# An antibody Fv against an IPExxxVDY family protein

Target, an IPExxxVDY family protein from Cytophagales: MKRSRLLVDYEFDFTLMALLSPLREYKLAWYINQLLHIRLVKEKDIQLNFTNQPNLCISNYIFATEHSILRLLKNRSVGDEEQGFLLPELKQFDYLIMLQGEGDFFDKEELPAVLKNIPTVEFVKPVEVNDLKSKENLIF

Starting Fv: VH: QVQLLESGAVLARPGTSVKISCKASGFNIRYHYMHWVKQRPGQGLEWIGGNFAKFDETMYDPKFQGRVTITADTSTSTVFMELSSLRSEDTAVYYCARLIPLKGQYWGQGTLVTVSS VL: DIQMTQSPSSLSASVGDRVTITCKASQDILKALSWYQQKPEKAPKSLIYYADRLQDGVPSRFSGSGSGTDYTLTISSLQPEDFATYYCLQAFGFPLTFGGGTKVEIK

Here is the predicted structure of the unmutated complex.
């Protein structure tokens, strides 16, 4: 799928956070579910093919409502060893949390503080999406 | 605005069953746990269980497992609780509630169930 | 199951007093704790969520604090309308569990 043409006029209107944590993704999803009373569910890996990073395979968990989609994304591509990153400029972070829409199941301003309470989540960085060089990679 | 409106008071005999309802407005019950809570006269609050309709998932406190059935009808925005094999200790007020840890919380007005011989 | 120990079970205080009520969880509940006020024959009213967030419409004399296993509800200056029973609830783990309640009587 070619994405670059559509991105010229795209507004990146979602909330993004990067997490540093050695937790396995299923355990991190479980903590988020317990704290938000939602159910992030593992979905098919996101398959992405960019000219400089072919065959990216991004593991993700999703919870969606009529008005919002919350994703837990593993930043490093899964599968074969020589895999890239969904957001290479954030390669030091293990996970990305992406909220599209209103987030009608929690106060989104509180989400970084909640995530920091999770054991072994070492750092949570709110990310300004429009400052990212690779922001186009977030259009699925 | 969020509202939870429960069905009316019930008088029942021991050994029978009761089914009470909670109609929600102001949000879509499909995407939230909808809880039932018991309170005996002069006693504290006790969680019975909760239903998450999107996933057809119901969780129960083990004390109530086997006697309580919690269901939801998303087309009518209504949650139900059925309690079977009624005993005198089931005389209580039963509340439905939406109890999200990071967001405003809401309670129904309560349904009095009286079990008398 | 996560056990919640609430204390005291009852207390008496005068208008204007500072009142504190505590809940202790049997394990870390990551601040997933709410406080409720209940008056006789009424549904519970939400006061505090996420340990220290004030519910809209609740007077600022109510506050919550704590983390880990130890949590506190404070009423900074007790008013006549604060006569009620107060409950905590942990919502981190299922089953959800309430504290045993604290009956506050005003002299």
């Amino acid at each position: 799928m070619k994405r670059s043409r559509l991105l010229v006029d795209y507004e990146f209107d979602f909330t993004l956070m990067a997490l540093l944590s050695p937790l396995r993704e299923y355990k991190l999803a479980w903590y988020i579910n317990q704290l938000l009373h939602i159910r992030l569910v593992k979905e098919k890996d996101i398959q992405l093919n960019f000219t400089n990073q072919p065959n990216l395979c991004i593991s993700n968990y999703i919870f969606a409502t009529e008005h919002s989609i919350l994703r837990l994304l593993k930043n490093r591509s899964v599968g074969d060893e020589e895999q890239g990153f969904l957001l290479p400029e954030l390669k030091q972070f293990d996970y990305l949390i992406m909220l599209q829409g209103e987030g009608d199941f929690f106060d989104k301003e509180e989400l970084p503080a909640v995530l920091k309470n999770i054991p072994t989540v070492e750092f949570v960085k709110p990310v300004e999406v429009n400052d990212l060089k690779s922001k186009e990679n977030l259009i699925f | 605005q969020v509202q939870l409106l429960e069905s009316g008071a019930v008088l029942a005999r021991p050994g029978t069953s009761v089914k009470i309802s909670c109609k929600a407005s102001g949000f879509n019950i499909r995407y939230h746990y909808m809880h039932w809570v018991k309170q005996r006269p002069g006693q504290g609050l006790e969680w019975i269980g909760g239903n998450f309709a999107k996933f057809d998932e119901t969780m129960y406190d083990p004390k109530f497992q086997g006697r309580v059935t919690i269901t939801a009808d998303t087309s009518t925005s209504t949650v139900f609780m059925e309690l079977s094999s009624l005993r005198s200790e089931d005389t209580a007020v039963y509340y439905c509630a939406r109890l999200i840890p990071l967001k405003g919380q809401y309670w129904g007005q309560g349904t009095l169930v009286t079990v008398s011989s | 199951d996560i056990q919640m120990t609430q204390s005291p079970s009852s207390l008496s205080a005068s208008v204007g007093d500072r009142v504190t009520i505590t809940c202790k969880a049997s394990q870390d509940i990551l601040k997933a704790l709410s406080w409720y006020q209940q008056k006789p024959e009424k549904a519970p009213k939400s006061l505090i969520y996420y340990a220290d967030r004030l519910q809209d419409g609740v007077p600022s004399r109510f506050s919550g604090s704590g983390s880990g296993t130890d949590y506190t509800l404070t009423i900074s200056s007790l008013q006549p309308e604060d006569f009620a029973t107060y409950y905590c609830l942990q919502a981190f783990g299922f089953p959800l569990t309430f504290g045993g309640g604290t009956k506050v009587e005003i002299k």

The site centred on a target helix running into a loop, from Trp30 to Val41, with His37 between the two antibody chains. The light chain covered this helix and a second one bearing target Glu110 and Val114. The heavy chain reached target Phe63 to Glu66 and the loop around target Phe105.

Residues are numbered sequentially along each chain, not by an antibody scheme. All structures and binding effects here are computed predictions, not experimental findings.

## The centre of the site and its helices

Trial 1 put asparagine in place of heavy-chain Ile100, arginine in place of heavy-chain Gln105 and valine in place of light-chain Ala91. When these entered the starting design, predicted binding improved. Ile100 had only grazed target Leu36 and Phe105, whereas Asn100 hydrogen-bonded to the Leu36 backbone. Val91 kept a backbone bond to target His37, and Arg105 made no lasting contact.

Nearby, light-chain Tyr49 gained a hydrogen bond to target Glu110. Heavy-chain Leu99 and Lys103 lost hydrogen bonds, although Lys103 now lay against target Phe106. An amide plausibly suits exposed backbone better than a hydrocarbon does, but no mutation was tested alone. All three were carried forward as the current lead.

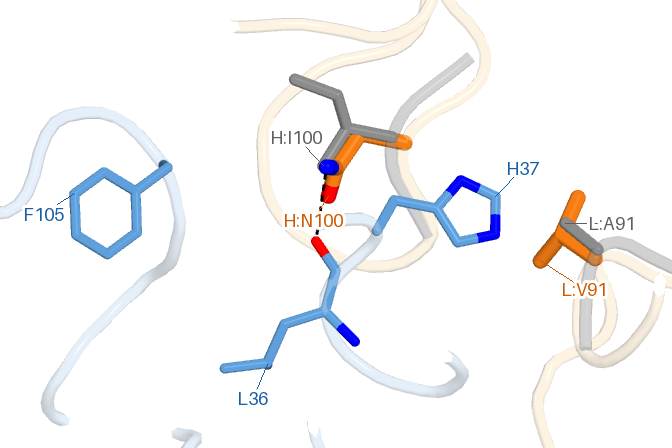
Valine in place of light-chain Ala91 and asparagine in place of heavy-chain Ile100, with old side chains gray, new ones orange, and target Leu36, His37 and Phe105 blue. Only one of the repeated predictions is pictured each time, with dashes for its possible hydrogen bonds; the text counts only contacts that most of the models share.

Trial 2 put lysine in place of heavy-chain Glu57, isoleucine in place of heavy-chain Pro101 and glycine in place of light-chain Tyr50. This variant was predicted to perform far worse than the current lead. Lysine broke the salt bridge to target Arg39, and isoleucine gave up proline's packing against target Leu35 and His37. Glycine removed a side chain that had covered target Val114 and hydrogen-bonded to Asn117. Each loss could have contributed, and the lead stood.

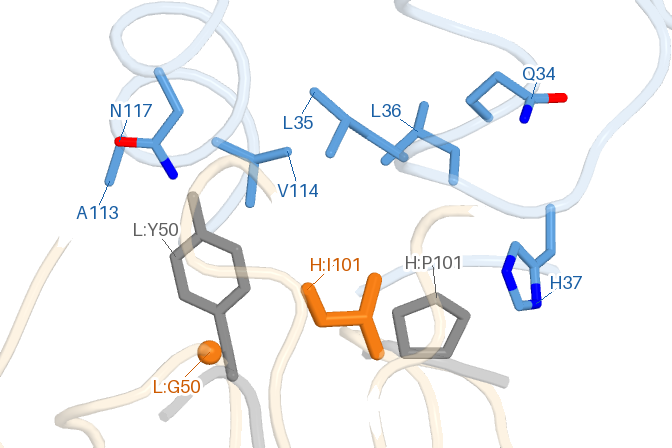
Isoleucine in place of heavy-chain Pro101 and glycine in place of light-chain Tyr50, with target Leu35, His37, Val114 and Asn117.

Trial 3 put isoleucine in place of light-chain Leu30 and tyrosine in place of light-chain Phe92. Predicted affinity was diminished versus the current lead. Ile30 kept leucine's contacts and added target Asn117. Tyr92 still met target Gln34 and Leu35 but lost Trp30 and Tyr31, suggesting that a hydroxyl fitted this aromatic patch poorly.

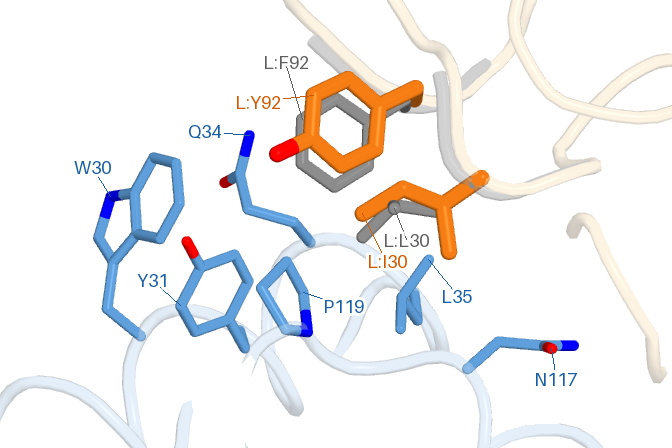
Tyrosine in place of light-chain Phe92 and isoleucine in place of light-chain Leu30, with target Trp30, Tyr31, Leu35 and Asn117.

## The heavy-chain edge and the aromatic contacts

Trial 4 put valine in place of heavy-chain Asn28 and histidine in place of light-chain Phe94. Carrying these, the binder formed a weaker modelled interaction than the current lead. Valine's nonpolar side chain could not reproduce the hydrogen bond to target Glu66, and His94 lost a glancing contact with target His37. The missing bond seemed the likelier cause.

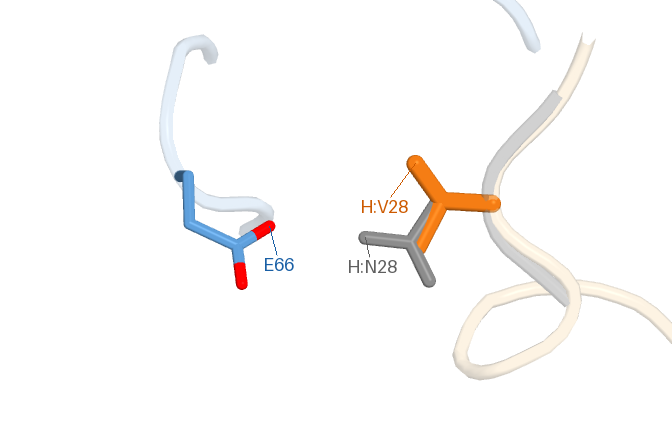
Valine in place of heavy-chain Asn28, with target Glu66.

Trial 5 put glycine in place of heavy-chain Tyr33 and tyrosine in place of heavy-chain Phe52. Compared with the current lead, the pair was predicted to reduce affinity. Glycine removed a ring from beside target His37. Tyr52 hydrogen-bonded to that histidine but left target Ile38 and Phe63. The new bond apparently did not repay the lost packing.

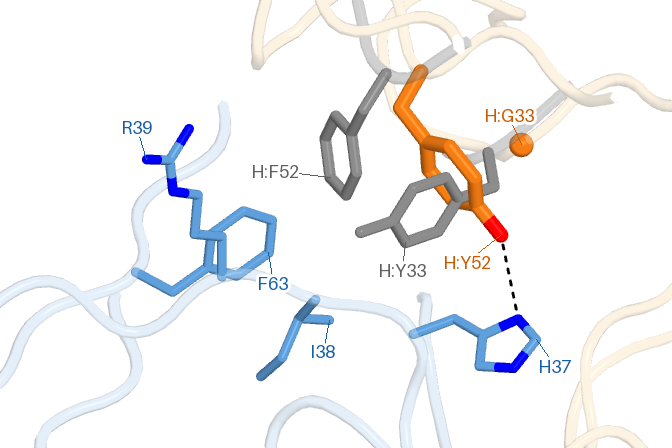
Tyrosine in place of heavy-chain Phe52 and glycine in place of heavy-chain Tyr33, with target His37, Ile38 and Phe63.

Trial 6 put histidine in place of heavy-chain Asn28, lysine in place of light-chain Arg53 and serine in place of light-chain Phe92. Against the current lead, these were predicted to leave a far poorer binder. His28 lost the hydrogen bond to target Glu66, and Lys53 touched target Glu110 without arginine's salt bridge. Small, polar Ser92 merely brushed target Gln34, abandoning the aromatic patch. Losses in separate regions probably added up.

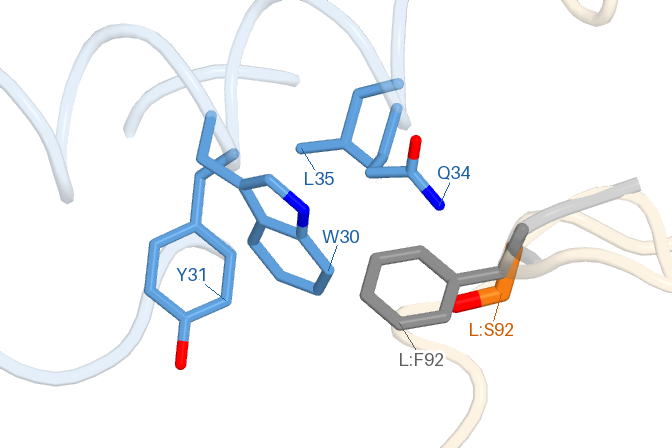
Serine in place of light-chain Phe92, with target Trp30, Tyr31, Gln34 and Leu35.

Trial 7 put tyrosine in place of heavy-chain Asn100, leucine in place of heavy-chain Pro101 and threonine in place of light-chain Phe92. When these entered the current lead, predicted binding was greatly weakened. No reliable arrangement of the complex emerged, so the new contacts were unknown. The original residues had engaged the target's central stretch from Trp30 to His37, where a bulkier CDR-H3 and a missing ring may have spoiled the fit.

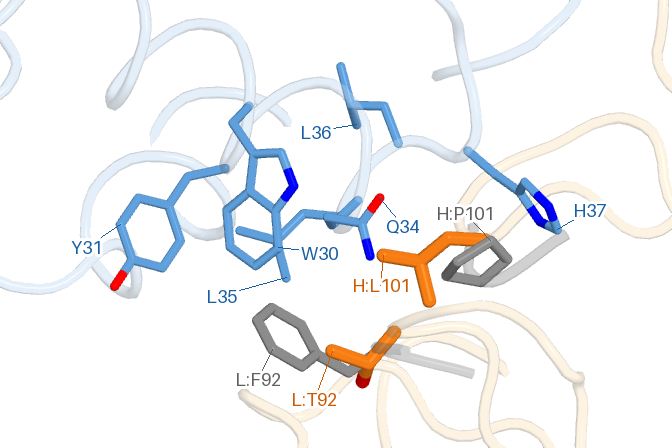
Threonine in place of light-chain Phe92 and leucine in place of heavy-chain Pro101, with target Trp30, Tyr31, Leu35 and His37.

## CDR-H2, CDR-L3 and their neighbours

Trial 8 put tryptophan in place of heavy-chain Phe55 and leucine in place of light-chain Pro95. This variant was predicted to perform better than the current lead. Trp55 kept target Arg39 and Val41 but lost Phe63, and neither residue at position 95 touched the target steadily, so direct contacts did not explain the gain.

Elsewhere, the backbone bond to target Gln34 passed from light-chain Phe92 to Gly93, heavy-chain Leu102 packed against target Phe106, and heavy-chain Lys103 bonded to the backbone of target Gly103. Removing proline may have let CDR-L3 resettle. Both mutations were carried forward into the current lead.

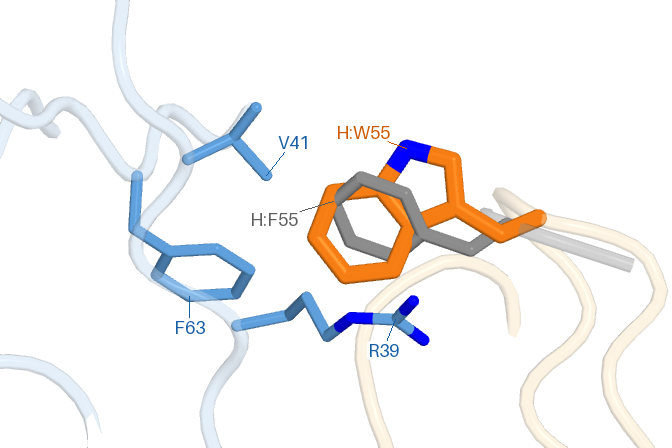
Tryptophan in place of heavy-chain Phe55, with target Arg39, Val41 and Phe63.

Trial 9 put aspartate in place of heavy-chain His32 and asparagine in place of light-chain Gly93. Predicted affinity was sharply diminished versus the current lead, and the complex could not be modelled with confidence. His32 had rested against target Phe105, while the Gly93 backbone had bonded to target Gln34 and His37. Aspartate may have been repelled by target Asp104, and asparagine may have hindered the close backbone approach.

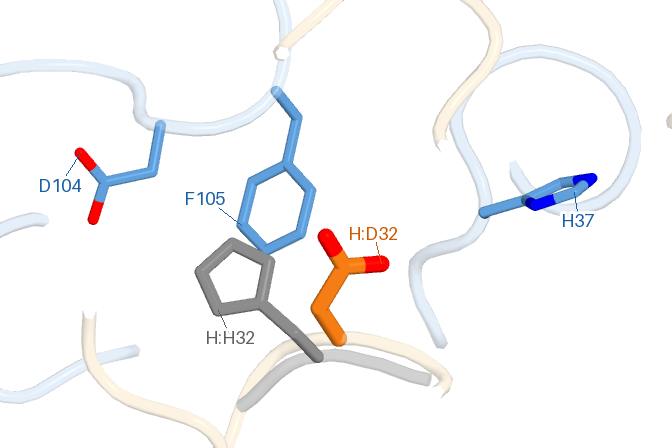
Aspartate in place of heavy-chain His32, laid onto the earlier design's pose, with target His37, Asp104 and Phe105.

Trial 10 put phenylalanine in place of heavy-chain Trp55, valine in place of light-chain Leu33 and serine in place of light-chain Val91. Carrying these, the binder formed a weaker computed interaction than the current lead. Phe55 regained target Phe63, Ser91 kept the backbone bond to target His37, and Val33 stayed off the target. These contacts left the decline unexplained.

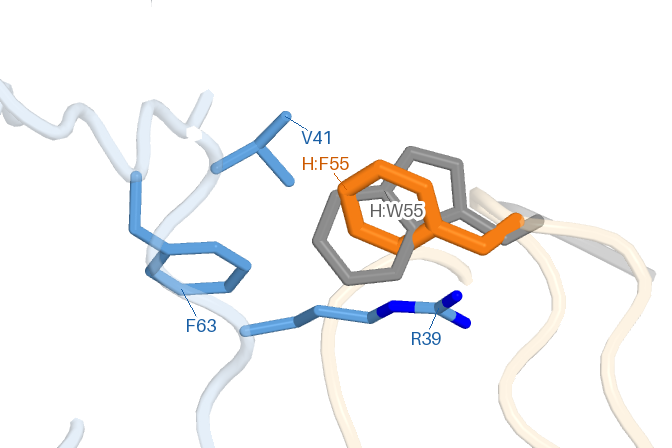
Phenylalanine in place of heavy-chain Trp55, with target Arg39, Val41 and Phe63.

Trial 11 changed only the heavy chain, with phenylalanine in place of Trp55, isoleucine in place of Leu99 and glutamine in place of Arg105. Compared with the current lead, this was predicted to reduce affinity. Phe55 still met target Arg39 and Val41, Ile99 still skimmed target His37, and Gln105 had no stable partner. The reversion shared with trial 10 suggested a preference for tryptophan over phenylalanine, without isolating it.

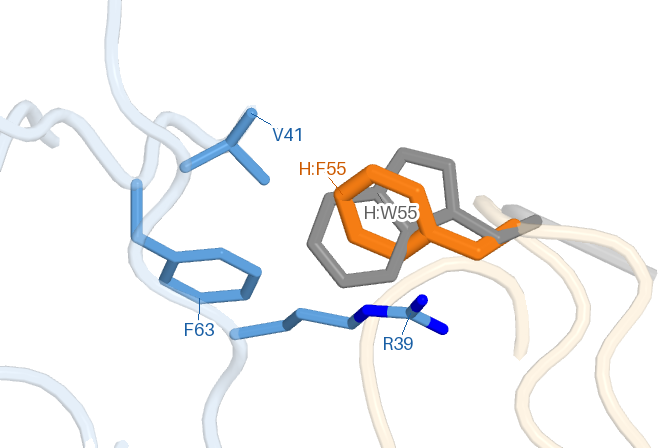
Phenylalanine in place of heavy-chain Trp55, beside target Arg39, Val41 and Phe63.

Trial 12 put phenylalanine in place of both heavy-chain Leu102 and light-chain Gly93. Against the current lead, this was predicted to leave a poorer binder. Phe102 kept target Val114 but exchanged Phe106 for Leu36 and Glu110. Phe93 lost glycine's backbone bonds, and heavy-chain Lys103 lost its bond to target Gly103 and its salt bridge to Asp107. The added bulk probably shifted both loops.

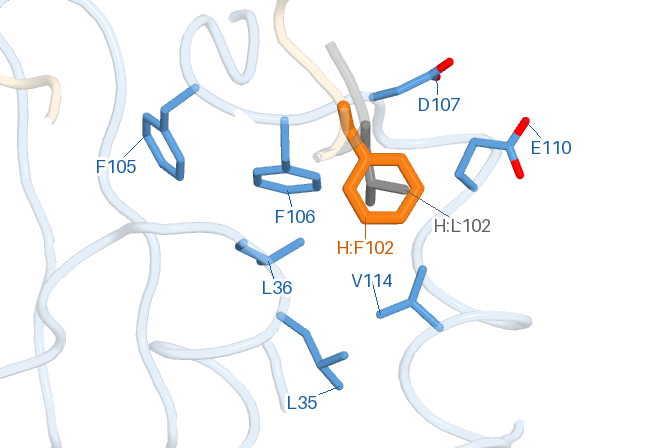
Phenylalanine in place of heavy-chain Leu102, with target Leu36, Phe106, Glu110 and Val114.

## Across the heavy-chain loops

Trial 13 put valine in place of Asn28, isoleucine in place of Tyr33 and valine in place of Pro101, all in the heavy chain. When these entered the current lead, predicted binding was greatly weakened. Val28 again lost target Glu66. Ile33 and Val101 still touched target His37, but heavy-chain Asn100, Leu102 and Lys103 all lost interactions. Proline's rigid ring may have been holding CDR-H3 in shape.

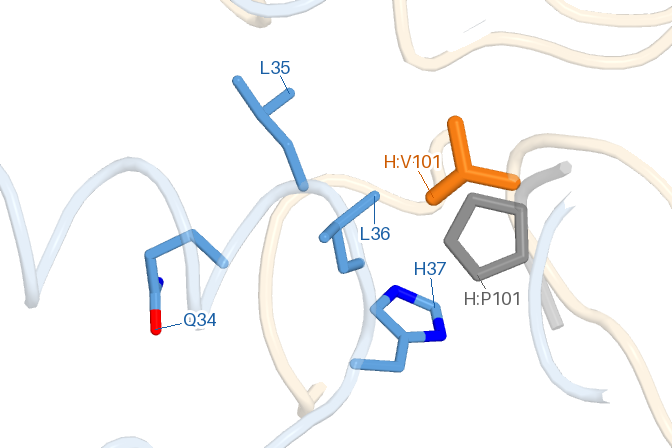
Valine in place of heavy-chain Pro101, with target Gln34, Leu35, Leu36 and His37.

Trial 14 put alanine in place of heavy-chain Tyr31 and histidine in place of heavy-chain Leu99. This variant was predicted to perform far worse than the current lead, and its placement on the target was uncertain. Tyr31 had lain against target Thr65, while Leu99 had only grazed target His37. Lost ring packing or a polar group disturbing CDR-H3 could have been responsible.

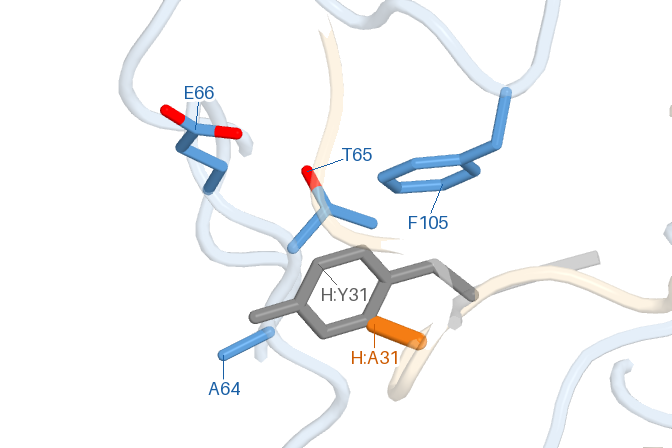
Alanine in place of heavy-chain Tyr31, with target Ala64, Thr65, Glu66 and Phe105.

Trial 15 put histidine in place of heavy-chain Lys54 and phenylalanine in place of light-chain Gly93. Predicted affinity was diminished versus the current lead. His54 lost lysine's hydrogen bond to the backbone of target Ala64. Phe93 again forfeited the backbone bonds to target Gln34 and His37, consistent with glycine's small size or flexibility allowing them to form.

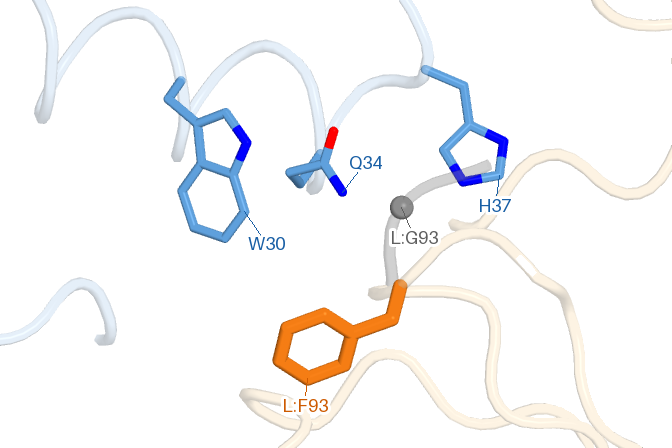
Phenylalanine in place of light-chain Gly93, with target Trp30, Gln34 and His37.

Trial 16 put arginine in place of heavy-chain Trp55, glutamine in place of heavy-chain Arg98 and valine in place of light-chain Tyr49. Carrying these, the binder formed a modelled interaction that roughly matched the current lead's. Arg55 packed against target Arg39 despite their like charges, Gln98 lost a faint contact with target Asp104, and Val49 lost the bond to target Glu110. Heavy-chain Asn100 also lost its hydrogen bond. New packing, of heavy-chain Pro101 against target Leu35 and Leu36 and of light-chain Phe94 against target Arg39, may have compensated. The mutations were not kept.

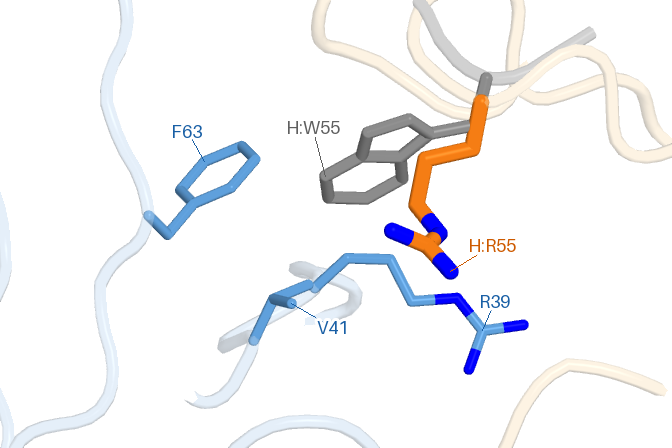
Arginine in place of heavy-chain Trp55, with target Arg39, Val41 and Phe63.

## The whole interface

The best design was the lead from trial 8: VH: QVQLLESGAVLARPGTSVKISCKASGFNIRYHYMHWVKQRPGQGLEWIGGNFAKWDETMYDPKFQGRVTITADTSTSTVFMELSSLRSEDTAVYYCARLNPLKGRYWGQGTLVTVSS VL: DIQMTQSPSSLSASVGDRVTITCKASQDILKALSWYQQKPEKAPKSLIYYADRLQDGVPSRFSGSGSGTDYTLTISSLQPEDFATYYCLQVFGFLLTFGGGTKVEIK

It carried heavy-chain Trp55, Asn100 and Arg105 with light-chain Val91 and Leu95. It was predicted to bind far better than the starting Fv, through a confidently modelled interface.

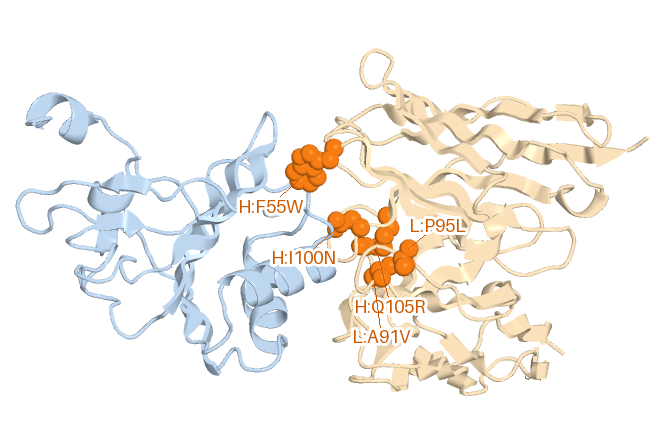
The whole final complex, with the target pale blue, the binder pale orange and side chains that differ from the start as orange spheres.

At the centre, the predictions favored a nonpolar ring at light-chain 92 against target Trp30 and Tyr31, and glycine at light-chain 93 for backbone bonds to target Gln34 and His37. They also favored heavy-chain Tyr33 and Pro101 around that histidine, with heavy-chain Tyr31, His32, Phe52 and Leu102 and light-chain Tyr50 supplying the surrounding packing. At the edges they favored matched polar partners: heavy-chain Asn28 for target Glu66, heavy-chain Glu57 for target Arg39, and light-chain Arg53 for target Glu110.

Heavy-chain Trp55 and Asn100 accompanied the predicted gains, although the tryptophan and the asparagine's hydrogen bond both appeared dispensable in one combination. Because mutations always came in groups, every single-position preference remains an inference. On that basis, the changes to avoid were stripping rings from the central patches, reversing the charge at heavy-chain 57, replacing heavy-chain Pro101 and giving light-chain Gly93 a side chain.